# Substitutions in a minibinder against an antitoxin family protein

The target was a toxin-antitoxin system antitoxin component family protein from Alphaproteobacteria.

Target sequence: MVALTALDVVGGQAALGGPAASSRDLIAAVRRGFPVRTIEHVIESGRMTLTEIDELVLPRKTLSHRRKIGTLTTEQSDRLMRAARVIAEAEVTFGSQDKAAAWLRRATLALDGEKPLALLDTGEGAAQVEALLGRIAHGIAA

Starting binder sequence: LTEEERARNRMHREAIRLWFFLADFHDDVDNSPAGKSPAGKRLLRLLDRAINEIMDIIDGIKPQ

Here is the predicted structure of the unmutated complex.
Amino acid sequence: MVALTALDVVGGQAALGGPAASSRDLIAAVRRGFPVRTIEHVIESGRMTLTEIDELVLPRKTLSHRRKIGTLTTEQSDRLMRAARVIAEAEVTFGSQDKAAAWLRRATLALDGEKPLALLDTGEGAAQVEALLGRIAHGIAA
Amino acid sequence: LTEEERARNRMHREAIRLWFFLADFHDDVDNSPAGKSPAGKRLLRLLDRAINEIMDIIDGIKPQ
Repeated sequence: MVALTALDVVGGQAALGGPAASSRDLIAAVRRGFPVRTIEHVIESGRMTLTEIDELVLPRKTLSHRRKIGTLTTEQSDRLMRAARVIAEAEVTFGSQDKAAAWLRRATLALDGEKPLALLDTGEGAAQVEALLGRIAHGIAA
Repeated sequence: LTEEERARNRMHREAIRLWFFLADFHDDVDNSPAGKSPAGKRLLRLLDRAINEIMDIIDGIKPQ
């Protein structure tokens, strides 16, 4: 069984409409701007809510504009990929979409009382969540 | 999946489609001269309420 990836979370190669096999392909996809279908996919799969997209990726009003264009900006795509990477890592760590979803939305003392998902608004916050998931996966966090 | 789960997934997808339609319509009205009229302003307020309420409904549905 191949482990879930950030690519899978955003809807895979089908949602991206192009190559997505390597990290170089993913960099190129972010630079081009993800199709808006990736936003639709993460909502439809229950991995992110519309409220969370508004908070972490792009405002609701901007989303309507981007739908007419067809793609997100590079920055918005990077924000979505950042969240997707953490979501995928959490699902792999806990072995369950439901458990990962609950953990991501639970205030956690190890993160100074923050919800892991709330920290995904910055690269540093996401890095701290990823580090915590690594410690959990290796049985180091208490 | 059970039939209940499939029906919930269909409702979730259709509610998302509706939300996007209303959000796009709001954007179209808001960016047109018609949006500045009394009728247009009333429509924008109605759409804002509907968009927000439907968003809360969508966010509360757990798809399978």

All structures and binding effects described here were computed predictions, not measurements.

## Step 1: I58M

Ile58, in the binder's second helix, rested against target Leu50. With methionine in its place, the complex was predicted to be less stable, and the starting design remained the parent sequence. The variant could not be placed reliably on the target, but a flexible side chain may have fitted Leu50 less well than a branched one.

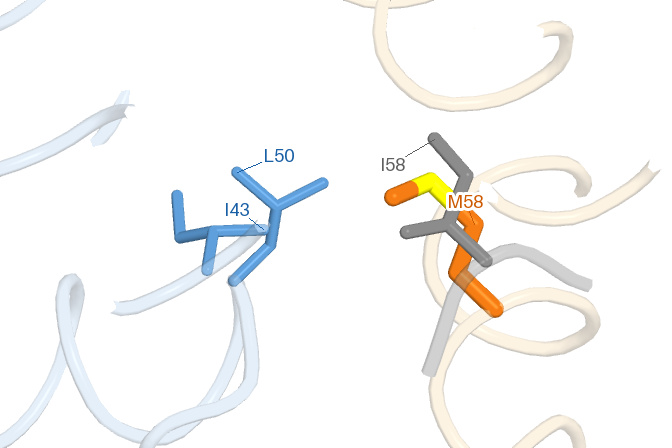
I58M beside target Ile43 and Leu50, with the old side chain in gray, the new one in orange and target residues in blue. In every panel, a dashed line is a polar contact in that particular model; the description keeps to bonds found in a majority of the models.

## Step 2: M55Y

Met55, a turn earlier in the same helix, also touched target Leu50. In mutant M55Y, predicted binding was greatly diminished. No dependable binding geometry emerged, so a poor fit of the rigid ring was only a possible explanation.

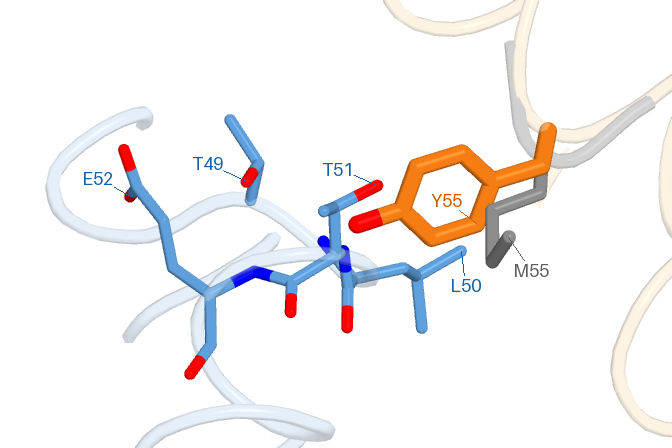
M55Y laid onto the parent's pose, with target Thr49, Leu50, Thr51 and Glu52.

## Step 3: D24S+D59N

Asp24, in the binder's first helix, formed a salt bridge with target Arg67. Asp59, in the second, lay against target Thr49 and Leu50 and hydrogen-bonded to the Leu50 and Thr51 backbone and the Thr51 side chain. All told, the D24S+D59N variant was predicted to bind far more weakly. Its placement was uncertain, and the loss of either carboxylate could have been responsible.

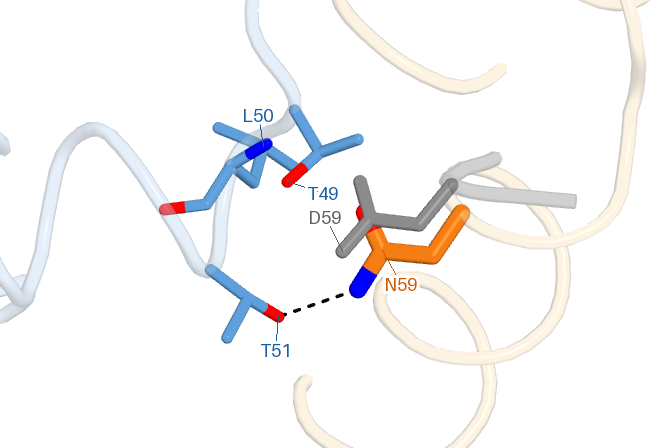
D59N with target Thr49, Leu50 and Thr51.

## Step 4: W19L

The binder was altered by W19L, replacing a first-helix tryptophan that spanned target Leu50, Arg60 and Leu63. Its predicted grip was thereby loosened. The new contacts could not be established, although leucine was probably too small to cover the same surface.

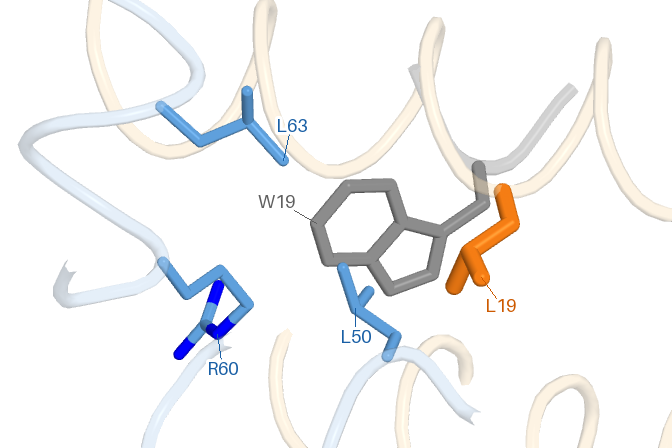
W19L with target Leu50, Arg60 and Leu63.

## Step 5: D48F

Asp48, in the binder's second helix, made a salt bridge with target Arg60. The binder bearing D48F was predicted to stick far worse than the parent sequence. Modelling gave no trustworthy arrangement, but exchanging the arginine's charge partner for a bulky nonpolar ring was a plausible cause.

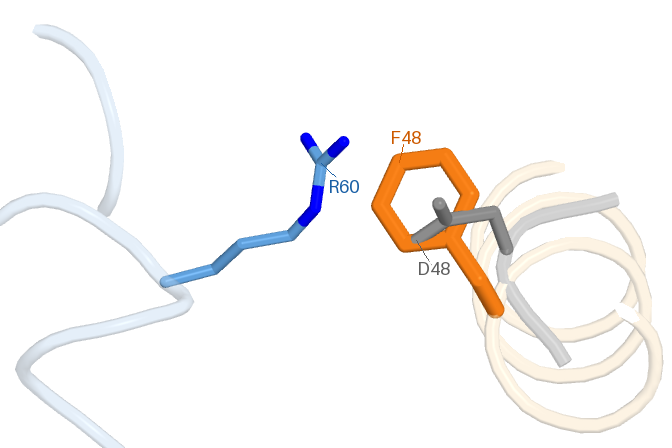
D48F with target Arg60.

## Step 6: D59E

Binder Asp59 hydrogen-bonded to target Leu50 and Thr51, and D59E lengthened it by a methylene group. With this substitution, the complex was expected to be less stable. No clear binding mode was found. Since the charge was unchanged, the result suggested that those hydrogen bonds depended on the shorter reach of aspartate.

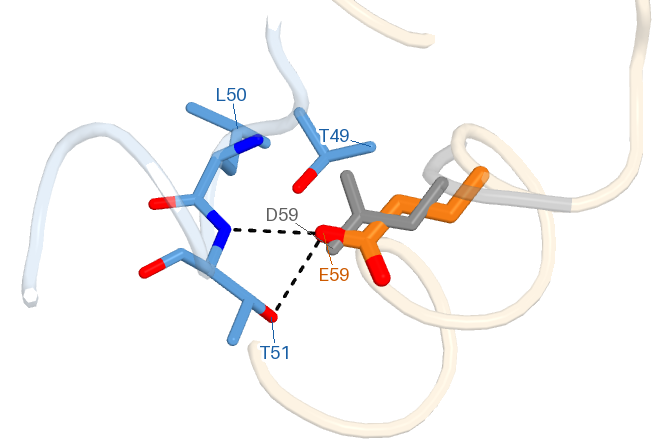
D59E with target Thr49, Leu50 and Thr51.

## Step 7: D27Y

Asp27, in the binder's first helix, touched target Ser64 and formed a salt bridge with Lys68. In mutant D27Y, predicted binding was enhanced, and this variant became the parent sequence.

Tyr27 lay against target Ser64, His65 and Lys68 and hydrogen-bonded to His65, while binder Asp24 gained a hydrogen bond to Ser64. A broad ring with a polar tip apparently more than repaid the lost salt bridge.

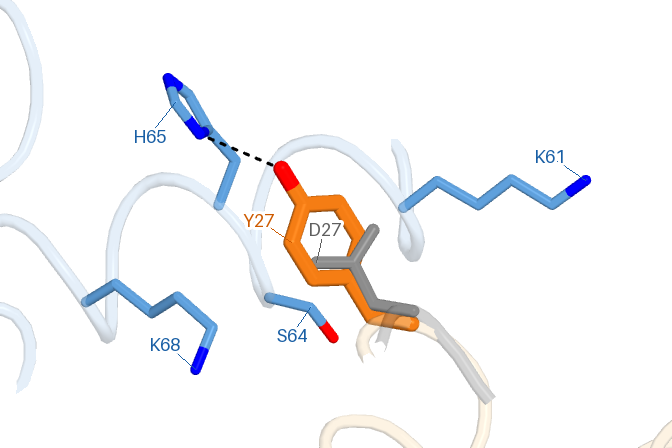
D27Y with target Lys61, Ser64, His65 and Lys68.

## Step 8: P63K

Pro63, in the binder's C-terminal loop, sat against Gly46 in a target loop. Overall, the P63K variant was predicted to bind more weakly than the parent sequence. Lys63 found no lasting partner, and binder Asp59 lost its packing against target Leu50. The rigidity of proline may have steadied this end of the binder.

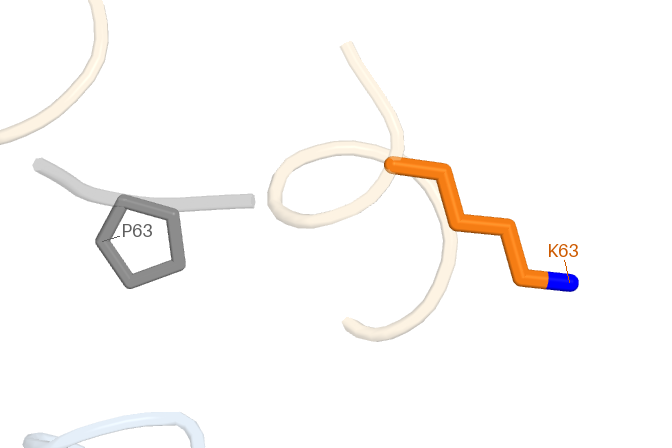
P63K with the old binder laid onto the new pose and no target residue near enough to draw.

## Step 9: P63R

The binder was next altered by P63R, again removing the proline beside target Gly46. Its modelled hold on the target slackened. Arg63 only grazed target Thr49, and binder Asp59 again lost its packing against Leu50, consistent with a flexible side chain being a poor replacement for the proline ring.

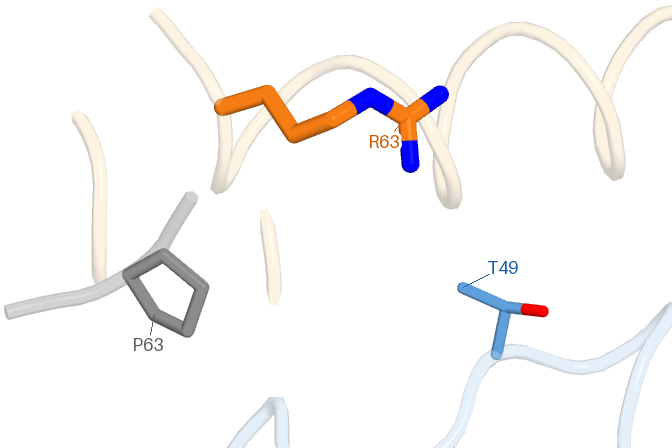
P63R with target Thr49, the old binder laid onto the new pose.

## Step 10: F20S

Phe20, in the binder's first helix, contacted target Glu40, Leu63 and Arg67. The binder bearing F20S was expected to adhere far worse than the parent sequence.

Ser20 hydrogen-bonded to Arg67 but gave up the ring's packing. Binder His12 and Met55 gained contacts with target Ile43 and Arg60, respectively, whereas Trp19 lost Arg60 and Asp24 lost its bond to Ser64. The missing nonpolar bulk probably outweighed the gains.

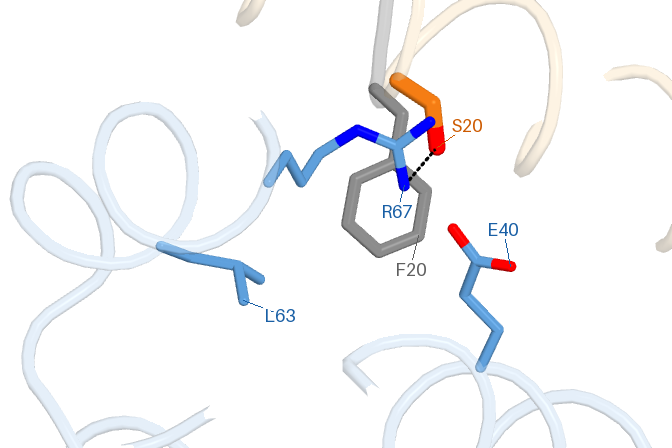
F20S with target Glu40, Leu63 and Arg67.

## Step 11: M55R

Binder Met55 leaned on target Leu50. Once the binder acquired M55R, the complex was predicted to be far more stable, and the substitution joined D27Y in the parent sequence.

Arg55 kept the Leu50 contact, and binder Ala23 now touched target Arg60. Arginine may have offered a methionine-like stem with a tip better suited to water, but the contacts did not explain so large a gain.

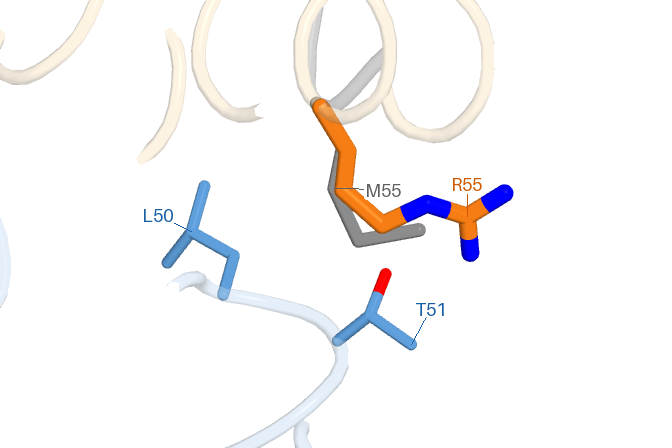
M55R with target Leu50 and Thr51.

## Step 12: F20E+P63N

In the new parent sequence, Phe20 touched target Glu40, Ile43, Leu63 and Arg67, and Pro63 touched Gly46. In mutant F20E+P63N, computed binding was sharply diminished.

Glu20 lay against target Arg67 and formed a salt bridge with it, but also approached the like-charged Glu40. Asn63 made no persistent contact, although binder Trp19 gained one with target Leu63. Repulsion and lost packing were likely causes, but the substitutions could not be judged separately.

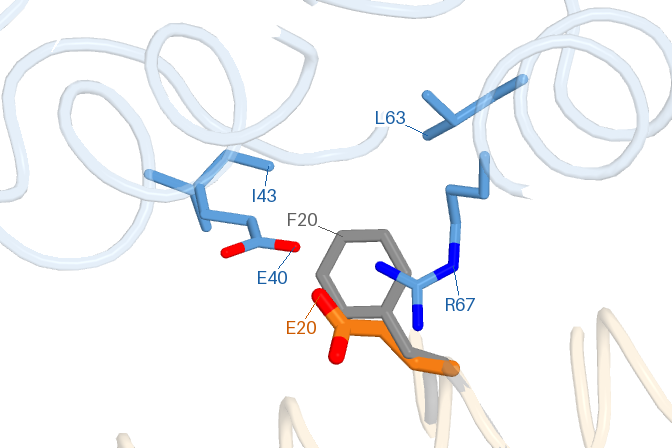
F20E with target Glu40, Ile43, Leu63 and Arg67.

## Step 13: D28E+I51R

Asp28, in the binder's first helix, paired with target Lys68, while Ile51, in the second, lay along target Arg60. On balance, the D28E+I51R variant was predicted to bind more weakly.

Glu28 lost the salt bridge. Arg51 still touched Arg60, but both it and binder Arg55 now held positive charge near that residue. Binder Trp19 and Asn52 gained contacts, while Ala23 and Asp24 lost some. Charge crowding, the broken salt bridge or both could have accounted for the decline.

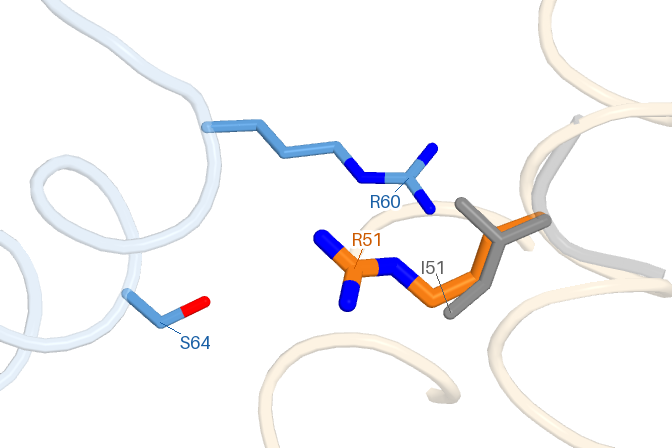
I51R with target Arg60 and Ser64.

## Step 14: I16T+I58V

The binder was altered by I16T+I58V, shortening a first-helix residue that touched target Ile43 and Glu44 and a second-helix residue that touched Leu50. Its predicted grip was thereby tightened, and both substitutions entered the parent sequence.

Thr16 merely brushed Ile43, and Val58 stayed against Leu50. Binder His12 gained contact with target Ile43, as did Trp19 with target Leu63. Smaller side chains may have let their neighbours settle closer, although neither substitution could be credited alone.

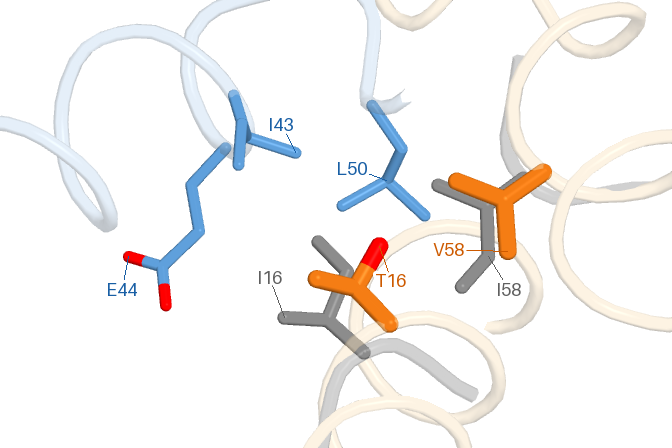
I16T+I58V with target Ile43, Glu44 and Leu50.

## Step 15: D48N+P63W

Binder Asp48 formed a salt bridge with target Arg60, and Pro63 met target Gly46. The binder bearing D48N+P63W was predicted to stick less well than the parent sequence.

Asn48 made only a hydrogen bond to Arg60. Trp63 covered target Ser45 and Gly46 and hydrogen-bonded to the Glu44 backbone. These additions apparently failed to offset the loss of the charge, the proline or both.

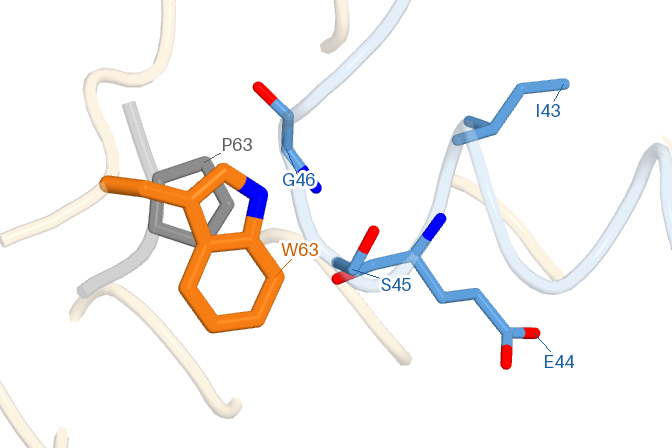
P63W with target Ile43, Glu44, Ser45 and Gly46.

## Step 16: H26Y+R55Y

His26, in the binder's first helix, lightly touched target Arg60 and Lys61, while Arg55 rested on Leu50. With H26Y+R55Y, the complex was expected to be far less stable, and the parent sequence was retained.

Tyr26 had no consistent partner. Tyr55 contacted target Leu50, Thr51 and Arg60 and hydrogen-bonded to Thr51, and binder Arg17, Asp24 and Asn52 gained polar contacts. However, binder Ala23, Asp48 and Ile51 all lost hold of Arg60. The ring at position 55 may have displaced that arginine, in keeping with the M55Y result, though H26Y could also have contributed.

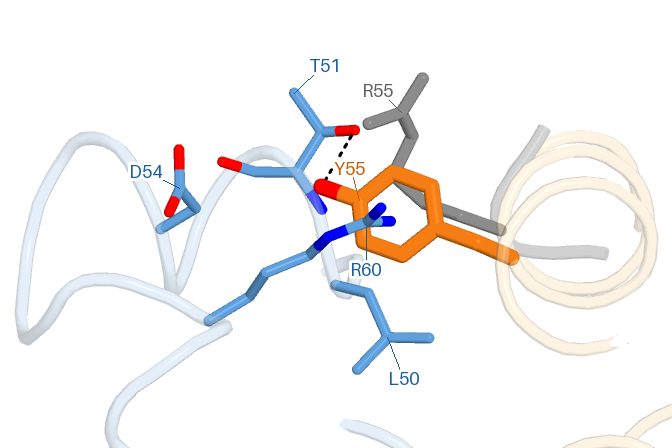
R55Y with target Leu50, Thr51, Asp54 and Arg60.

## The final design: I16T+D27Y+M55R+I58V

The variant from step 14 ranked highest. It was predicted to bind far better than the starting design, and its interface was modelled with confidence.

Final binder sequence: LTEEERARNRMHREATRLWFFLADFHYDVDNSPAGKSPAGKRLLRLLDRAINEIRDIVDGIKPQ

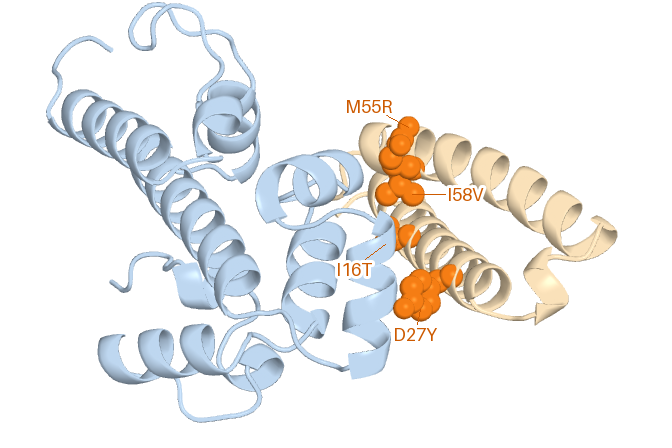
The whole final complex, with the target in pale blue, the binder in pale orange and side chains that differ from the start as orange spheres.

## What the predictions favored

On the binder's first helix, the predictions favored aromatic side chains: Trp19 across target Leu50, Arg60 and Leu63; Phe20 against Glu40, Ile43, Leu63 and Arg67; and Tyr27 along Ser64, His65 and Lys68. Binder Asp24 and Asp28 supplied negative charge to target Arg67 and Lys68, although neither was varied alone.

On the second helix, they favored Asp48 and the nonpolar Ile51 beside target Arg60, and the short Asp59 at the backbone of target Leu50 and Thr51. Leu50 was best met by arginine at binder position 55 and a compact, branched residue at 58. Proline was preferred at 63, and the smaller Thr16 and Val58 were favored as a pair.

The predictions argued against shrinking binder residues 19 or 20, placing aromatic rings at 48 or 55, lengthening Asp59 or replacing Pro63. Less directly, they also argued against bringing like charges near target Glu40 or Arg60. Added contacts did not ensure better predicted binding when the packing and charge pairing around Arg60 were lost.